The target is a YfbU family protein from Pseudomonas, possibly a single domain of it. The binding site spans helices and adjoining loops, combining an acidic patch with exposed tryptophans and basic side chains. The binder is a 125-residue nanobody, numbered sequentially rather than by an antibody scheme.

Target sequence: MEFSKQQKLIITLLTDIHSALGIKNSVDPLLVQRLVNSDRGWALEWAYPGIFESAEETPEHVKFVADVLEMWEYLEEAVEALDENGRARLAQLSPHFGKNVVFQGFDGNNETELMATARILVNDLGRWSRFDGRDFNSHFPSEDGYRRMLEKYGEFEDHSHELSVDEIAEVLNERVHPANR

Starting nanobody: DVQLVESGGGLVNPGGSLRLSCAASGRPVNDFSSGWFRQAPGKEREFVVAINPFGRTKDAVSLEGRFTISRDNAKNTVYLQINSLRPEDTAVYYCASRYYLDRDELGKSGRYRYWGQGTLVTVSS

Folding the sequences together gives this model.
């Protein structure tokens, strides 16, 4: 969903009036204004799914970030559920990542749109609320690592609901480029 | 923190109708893609019908439109309406959800995060 400059001006004026009138049980005028003016109309459909009847597909980068958030929510919860023996085995199998299984976000310098997308989905739209209040800035390029993790994760999803400790380690280890393993 | 509880299963006569409910807790159903799957004894889990947050639906072509999904946001519940019941519809029916799935992904059981315990539907022969 894209907006012309004229549409952005109209929406800005209307949302300013909406705010001044203090209308209740309606859309959030400040959220609408931010999403329109930043050209993130996809997020309006996510925020207000009963209002927009669109055949337009969700942007690929939004689908990717959603998949990353879903995978990391599972990984964090799965590791939290492990007993001491499971955690020790995970640390053995994934020495670089198995002791601190925490979603760190995207690079704020080189992955700005991915980071902004994650912040909108979590902070503005209330999805994947486990990540609420996090920085989402990993301070290093993360996209390629997450794409490798998602590919490995997808191999196991097709065969099982729950991953074993060994499978979790395999997913985590995809964060390291194959040349550096 | 999302929990799904199916209800409404039971014994029904062929040609009858049945509505299954999937009560969700923790989060509004309109925020989620929701799907119905079924598993007959000795068979693999089978896709029935699903809906994403935007109201886009997908149904299993083999079921000939006899299965309809709907949502009630006020009751935070997803429904499965089953019409023209046949003995081969006998199965445990599962409700599943995830924050977002594209229409093309709605039929893939491995993509769903949250699952109910299932409700048994038995169609007498």
């Amino acid at each position: 969903m894209e907006f012309s400059k004229q549409q952005k001006l109209i929406i800005t004026l209307l949302t300013d009036i909406h705010s001044a009138l203090g209308i209740k049980n309606s859309v959030d005028p400040l959220l609408v204004q931010r999403l329109v003016n930043s050209d993130r109309g996809w997020a309006l459909e996510w925020a207000y799914p009963g209002i927009f009847e669109s055949a337009e597909e969700t942007p690929e980068h939004v689908k990717f970030v959603a998949d990353v958030l879903e995978m990391w929510e599972y990984l964090e919860e799965a590791v939290e559920a492990l007993d001491e023996n499971g955690r020790a085995r995970l640390a053995q199998l994934s020495p670089h990542f198995g002791k601190n299984v925490v979603f760190q976000g995207f690079d704020g310098n080189n992955e700005t749109e991915l980071m902004a997308t994650a912040r909108i989905l979590v902070n503005d739209l209330g999805r994947w609320s486990r990540f609420d209040g996090r920085d989402f800035n990993s301070h290093f390029p993360s996209e390629d690592g997450y794409r490798r993790m998602l590919e490995k994760y997808g191999e196991f999803e097709d065969h099982s609901h729950e991953l074993s400790v060994d499978e979790i380690a395999e997913v985590l280890n995809e964060r390291v480029h194959p040349a550096n393993r | 923190d999302v929990q799904l509880v199916e209800s409404g299963g039971g014994l029904v006569n062929p040609g009858g109708s049945l509505r299954l409910s999937c009560a969700a807790s923790g989060r509004p159903v309109n925020d989620f893609s929701s799907g119905w799957f079924r598993q007959a004894p000795g068979k693999e889990r089978e896709f029935v019908v699903a809906i994403n947050p935007f109201g886009r639906t997908k149904d299993a072509v083999s079921l000939e439109g006899r299965f309809t999904i709907s949502r009630d946001n006020a009751k935070n519940t997803v429904y499965l309406q089953i019409n023209s019941l046949r003995p081969e519809d006998t199965a445990v029916y599962y409700c599943a959800s995830r924050y977002y799935l594209d229409r093309d992904e709605l039929g893939k059981s491995g993509r769903y995060r949250y699952w109910g315990q299932g409700t048994l539907v038995t169609v007498s022969s």

In the starting design, the binder's CDR3 faces the target's acidic Asp67, Glu70, Glu73 and Glu77 and also reaches Trp46, Lys63 and Trp128. CDR1 lies by the target loop around Arg127, and CDR2 by Glu45 and Trp46.

All structures and effects on binding are computed, reflecting how a structure prediction model rates the interface rather than any measurement. Each trial alters the best design so far, called the template, and is compared with it.

## Trial 1: Position 31

D31L comes out ahead in the prediction and becomes the template. In CDR1, the binder's Asp31 forms a salt bridge with the target's Arg127 and rests against it. Leucine keeps only the packing, suggesting that nonpolar contact with the arginine's long side chain is worth more here than charge pairing.

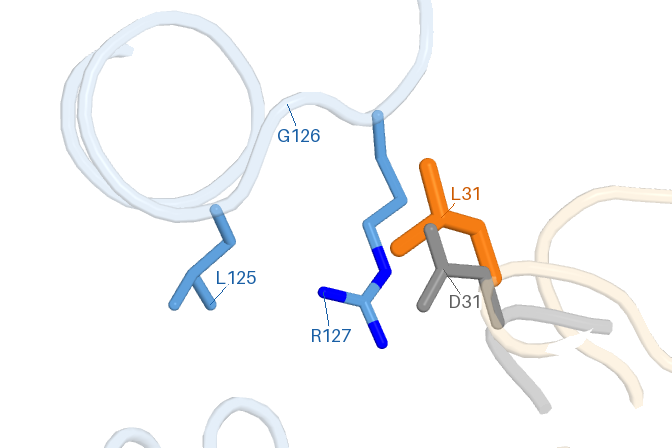
D31L beside target Leu125, Gly126 and Arg127, with the old side chain gray, the new one orange and target residues blue. These views use one predicted model apiece and draw its polar contacts as dashes; the discussion ignores those that don't recur across predictions.

## Trial 2: Positions 98 and 114

With R98Q/Y114H, the modelled interface deteriorates sharply, and the nanobody cannot be placed reliably. In the template's CDR3, Arg98 pairs with the target's Asp67 and Glu70, while Tyr114 hydrogen-bonds to Glu73. Losing a positive charge against this acidic patch is a plausible cause, though either change could contribute.

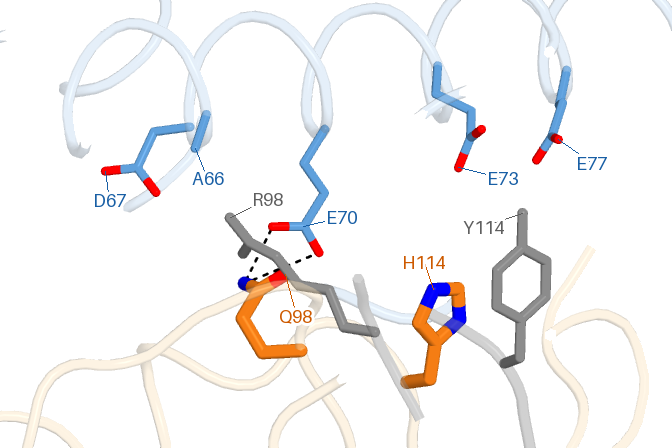
R98Q/Y114H near target Asp67, Glu70 and Glu73.

## Trial 3: Position 105

E105D is level with the template by the score and is not kept. Neither acid touches the target consistently from this CDR3 position. Elsewhere, the binder's Arg56 loses its hydrogen bond to the backbone of target Ser54, at no evident cost.

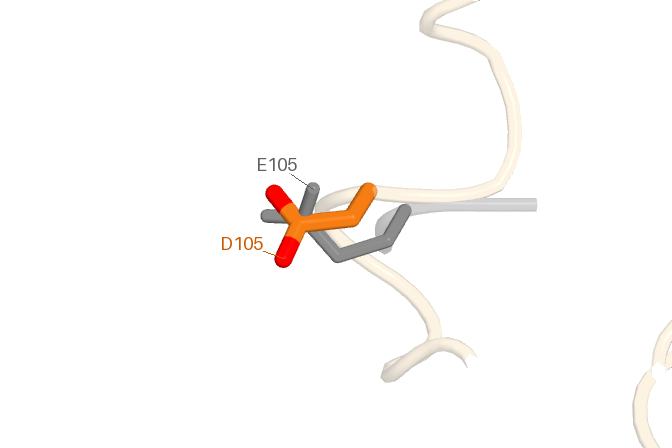
E105D, with no target residue near enough to be drawn.

## Trial 4: Positions 100 and 114

Y100N/Y114L falls far behind in the prediction, leaving no dependable binding geometry. The binder's Tyr100, in CDR3, lies against the target's Trp46 and Thr58 and hydrogen-bonds to the latter. Asparagine lacks its broad ring, and leucine cannot reproduce Tyr114's hydrogen bond to target Glu73. The two effects cannot be separated.

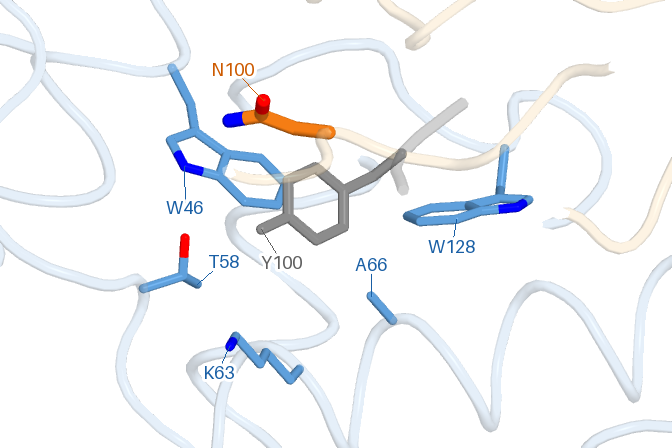
Y100N beside target Trp46, Thr58 and Lys63.

## Trial 5: Position 111

R111G is expected to hurt binding. Glycine removes the salt bridge from this CDR3 arginine to the target's Asp67 and makes no stable contact in its place. A new pairing of binder Glu105 with target Lys63 apparently fails to compensate.

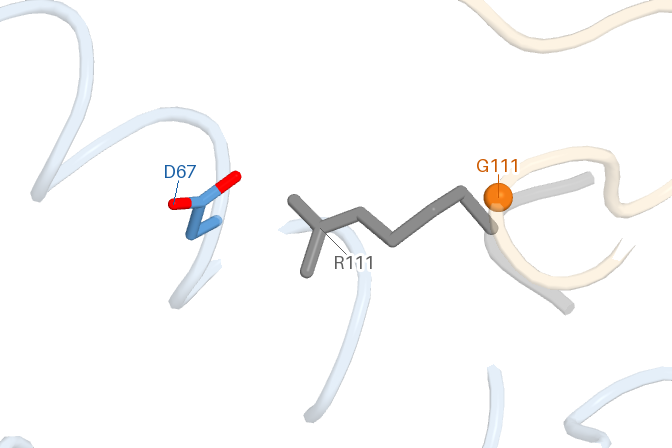
R111G near target Asp67.

## Trial 6: Positions 31 and 99

L31P/Y99P is greatly inferior by the score, and the model finds no convincing complex. In the template, the binder's Leu31 and Tyr99 both lean on the target's Arg127, with Tyr99 also covering Trp128. Prolines offer less packing surface and constrain the backbone, so they may distort either CDR1 or CDR3.

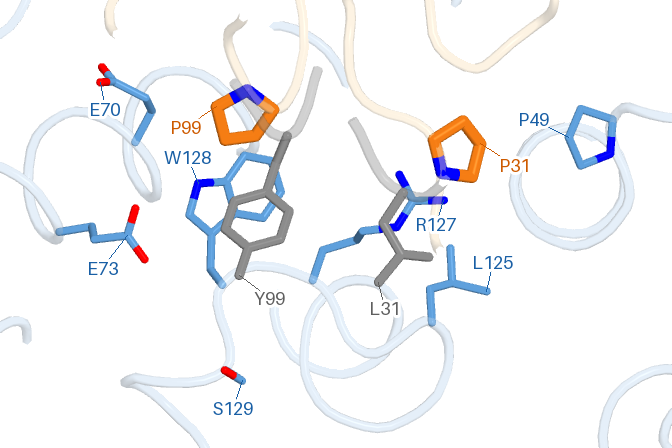
L31P/Y99P near target Arg127 and Trp128.

## Trial 7: Positions 98 and 114

R98P/Y114M is expected to hurt binding severely, and the nanobody's placement becomes uncertain. Proline cannot replace Arg98's salt bridges to the target's Asp67 and Glu70, and methionine lacks the hydroxyl that Tyr114 offers Glu73. As in trial 2, both positions change, so the cause remains ambiguous.

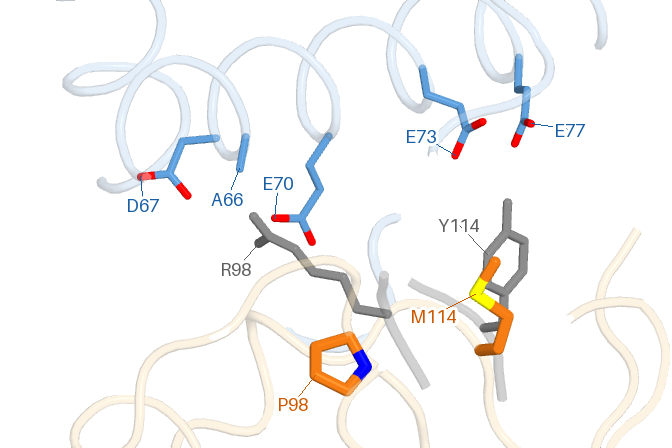
R98P/Y114M near target Asp67, Glu70 and Glu73.

## Trial 8: Positions 31 and 56

The modelled interface improves with L31F/R56K, which becomes the template. Phe31 extends the packing from the target's Arg127 to Gly126, whereas Lys56 in CDR2 gives up the hydrogen bond to target Ser54. The larger ring may explain the gain, but it is not tested alone.

Other contacts rearrange too. The binder's Arg98 trades its salt bridge to Glu70 for one to Glu157, Arg111 also pairs with Glu157, and framework Trp115 meets the target's His161. Binder Arg27 loses its hydrogen bond to Ser129.

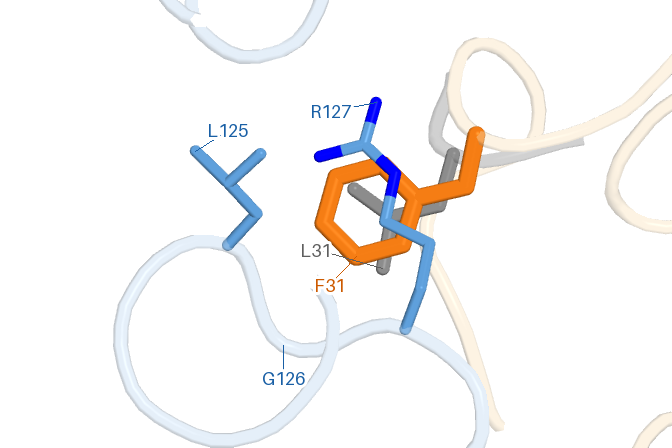
L31F beside target Leu125, Gly126 and Arg127.

## Trial 9: Positions 54 and 101

F54Y/L101G comes out far behind in the prediction, without a trustworthy pose. The binder's Phe54, in CDR2, sits against the target's Glu45 and Trp46, where an added hydroxyl might fit poorly. Leu101 has no persistent target contact, but glycine there could loosen CDR3. Either explanation is possible.

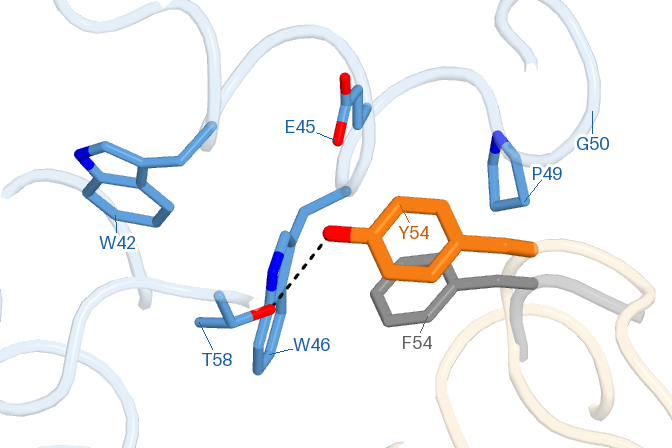
F54Y near target Glu45, Trp46 and Pro49.

## Trial 10: Positions 100 and 112

Y100F/Y112F leaves the modelled interface about as good as before and is not adopted. Tyr100, now lying against the target's Trp46, Lys63 and Ala66, gives way to a phenylalanine touching Trp46 and Thr58. The target's His161 loses both a marginal contact with binder residue 112 and its packing with Trp115. Neither hydroxyl appears essential.

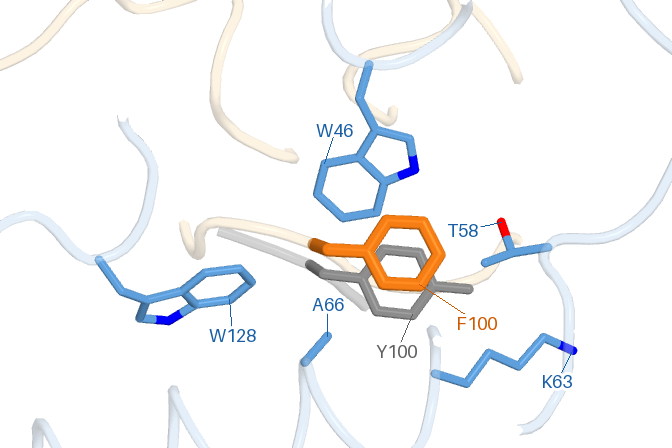
Y100F beside target Trp46, Thr58, Lys63 and Ala66.

## Trial 11: Positions 98 and 99

Under R98N/Y99W, the modelled interface deteriorates drastically and no reliable arrangement emerges. Asparagine is too short and neutral to mimic Arg98's pairing with the target's Asp67 and Glu157. Tryptophan adds bulk where Tyr99 meets the target's Arg127 and Trp128. This trial alone cannot apportion the loss.

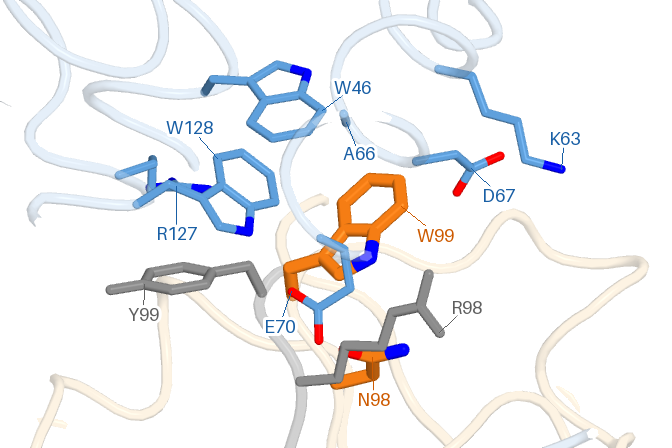
R98N/Y99W near target Asp67, Glu70, Arg127 and Trp128.

## Trial 12: Position 100

Y100I is markedly inferior by the score. Isoleucine still touches the target's Trp46 but misses Lys63 and Ala66. Binder Phe54 gains contact with Pro49, while Arg27 loses its hydrogen bond to the Gly126 backbone. Since phenylalanine is tolerated, position 100 seems to need a flat aromatic ring, and hydrophobicity alone falls short.

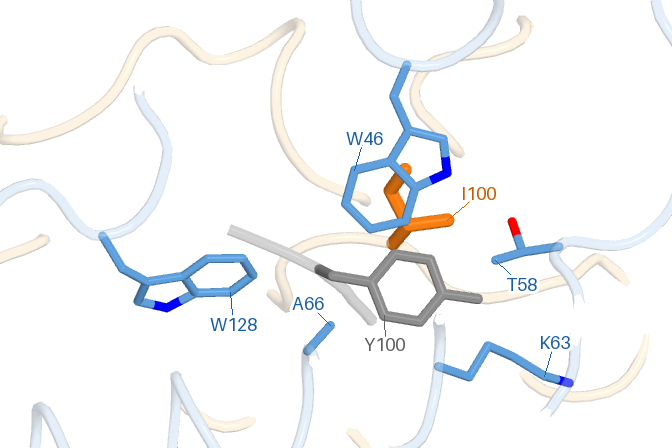
Y100I beside target Trp46, Lys63 and Ala66.

## Trial 13: Position 98

R98N alone falls far behind in the prediction, again with no credible docking. The change removes the arginine that pairs with the target's Asp67 and Glu157 and rests on Glu70. It is enough to account for trial 11, and suggests that losing this long, positive side chain also matters in trials 2 and 7.

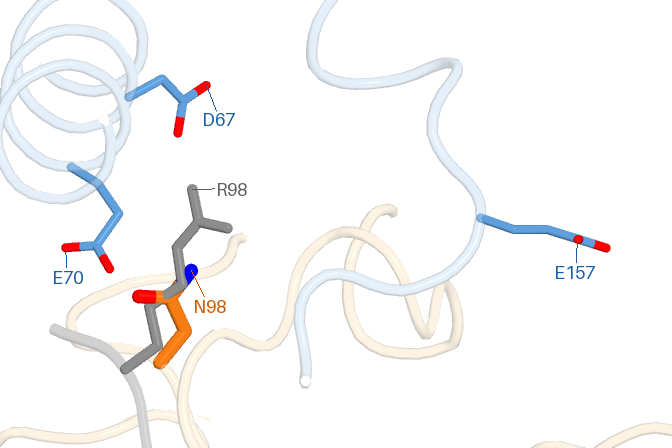
R98N near target Asp67, Glu70 and Glu157.

## Trial 14: Positions 99 and 110

Y99W/G110N is expected to hurt binding. Trp99 retains the packing on the target's Arg127 and Trp128 and adds a hydrogen bond to Glu73, while Asn110 presses on Glu157, which glycine only grazes. Binder Arg27 exchanges its Gly126 hydrogen bond for a salt bridge to Glu73. These contacts do not clearly explain the decline.

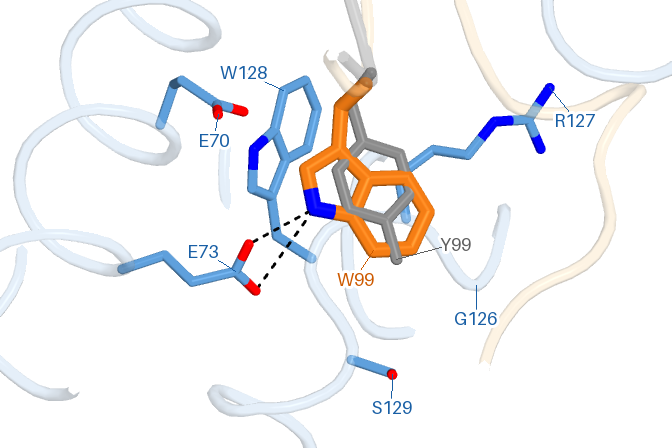
Y99W beside target Glu73, Arg127 and Trp128.

## Trial 15: Positions 31 and 114

F31Y/Y114N is inferior by the score, and the nanobody shifts on the target. Tyr31 keeps the target's Arg127 but exchanges Gly126 for Pro49. Asn114 loses the Glu73 hydrogen bond and only brushes His161.

The binder's Tyr99 moves from Arg127 to Trp46, Asp102 loses its packing on Lys63, and Arg27 leaves Gly126. New salt bridges from Arg27 to Glu73 and Arg98 to Glu70 do not appear to offset the disturbance, which either change could cause.

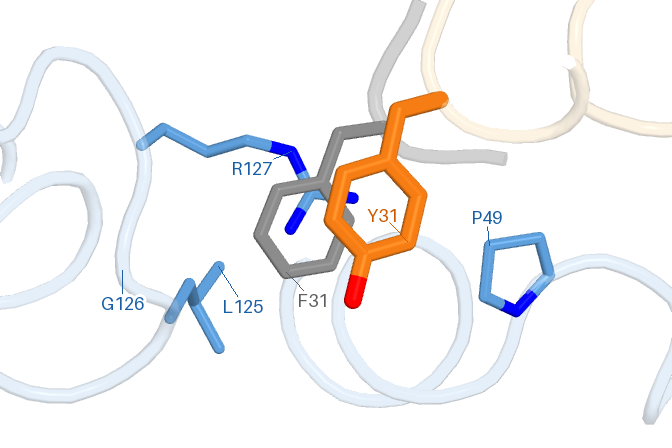
F31Y near target Pro49, Gly126 and Arg127.

## Trial 16: Positions 30 and 114

The modelled interface deteriorates with N30R/Y114M. In CDR1, Asn30 only skims the target's Arg127, and its replacement, possibly repelled by the like charge, makes no lasting contact. Met114 forfeits the hydrogen bond to target Glu73. Neither change is isolated, but the complex survives with Met114, pointing to R98P as the larger problem in trial 7.

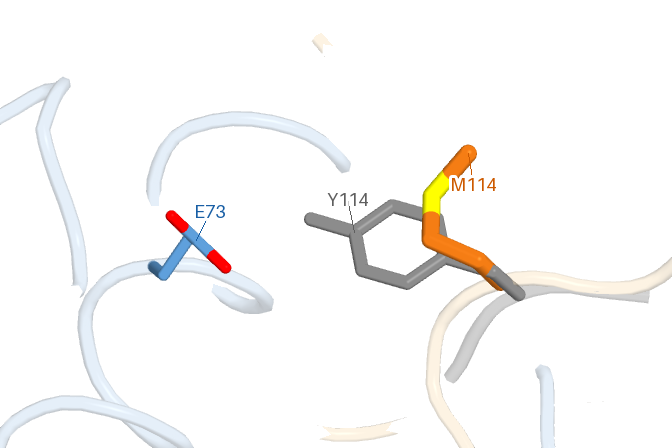
Y114M near target Glu73.

## Trial 17: Positions 34 and 53

S34M/P53F is superior by the score and is kept. In CDR2, Pro53 scarcely reaches the target's Pro49, whereas Phe53 packs against Trp46 alongside binder Phe54 and Tyr100. This added aromatic contact plausibly helps, although an indirect contribution from Met34 in CDR1, which like serine stays off the target, cannot be excluded. The binder's Asp1 also comes near target Glu73, a potentially repulsive pairing.

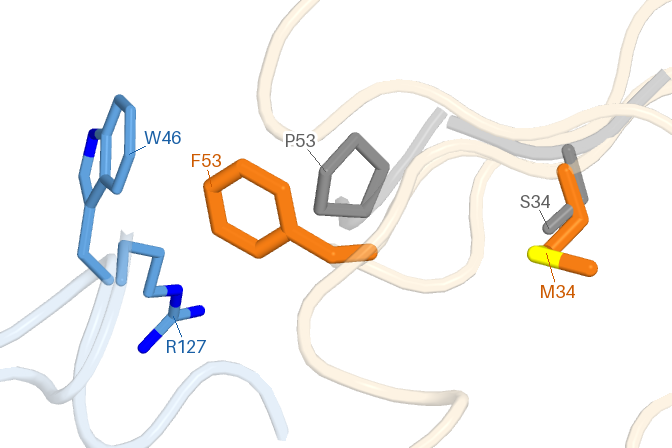
S34M/P53F near target Trp46 and Arg127.

This design, D31F/S34M/P53F/R56K relative to the start, is the best overall. It comes out far ahead of the starting nanobody in the prediction, with a confidently modelled interface.

Final nanobody: DVQLVESGGGLVNPGGSLRLSCAASGRPVNFFSMGWFRQAPGKEREFVVAINFFGKTKDAVSLEGRFTISRDNAKNTVYLQINSLRPEDTAVYYCASRYYLDRDELGKSGRYRYWGQGTLVTVSS

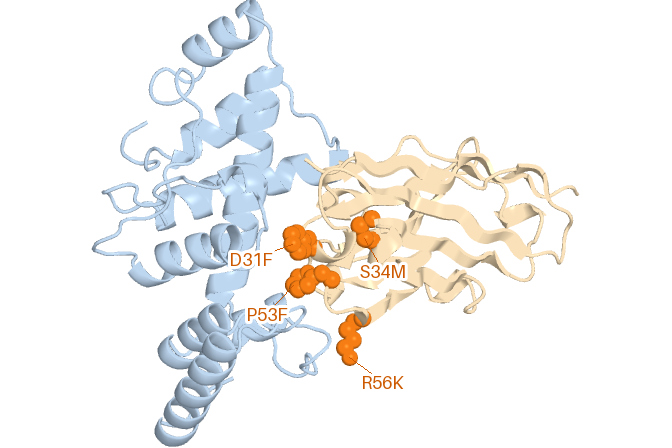
The whole final complex, with the target pale blue, the binder pale orange and side chains that differ from the start as orange spheres.

## What the target wants from a binder

The predictions favor long, positive side chains against the target's acidic patch. Binder Arg98 and Arg111 both engage Asp67 and Glu157, and replacing either alone is costly, especially Arg98. The binder's Arg113 pairing with Glu77, Asp102 pairing with Lys63 and Arg27 bond to Gly126 complete the polar picture, though these residues are never varied.

They also favor aromatic packing around the target's Trp46, with tyrosine or phenylalanine at binder position 100 and, less certainly, phenylalanine at 53 and 54. By the target's Arg127, position 31 does better with leucine than aspartate, and the best design has phenylalanine. Tyr99 and Tyr114 seem worth keeping, since every variant replacing them falls behind, although always with a second change.

The changes to avoid are those that neutralize position 98 or 111, remove the ring at 100, or, more tentatively, put proline into the contacting loops. An added hydrogen bond or salt bridge does not by itself ensure better predicted binding.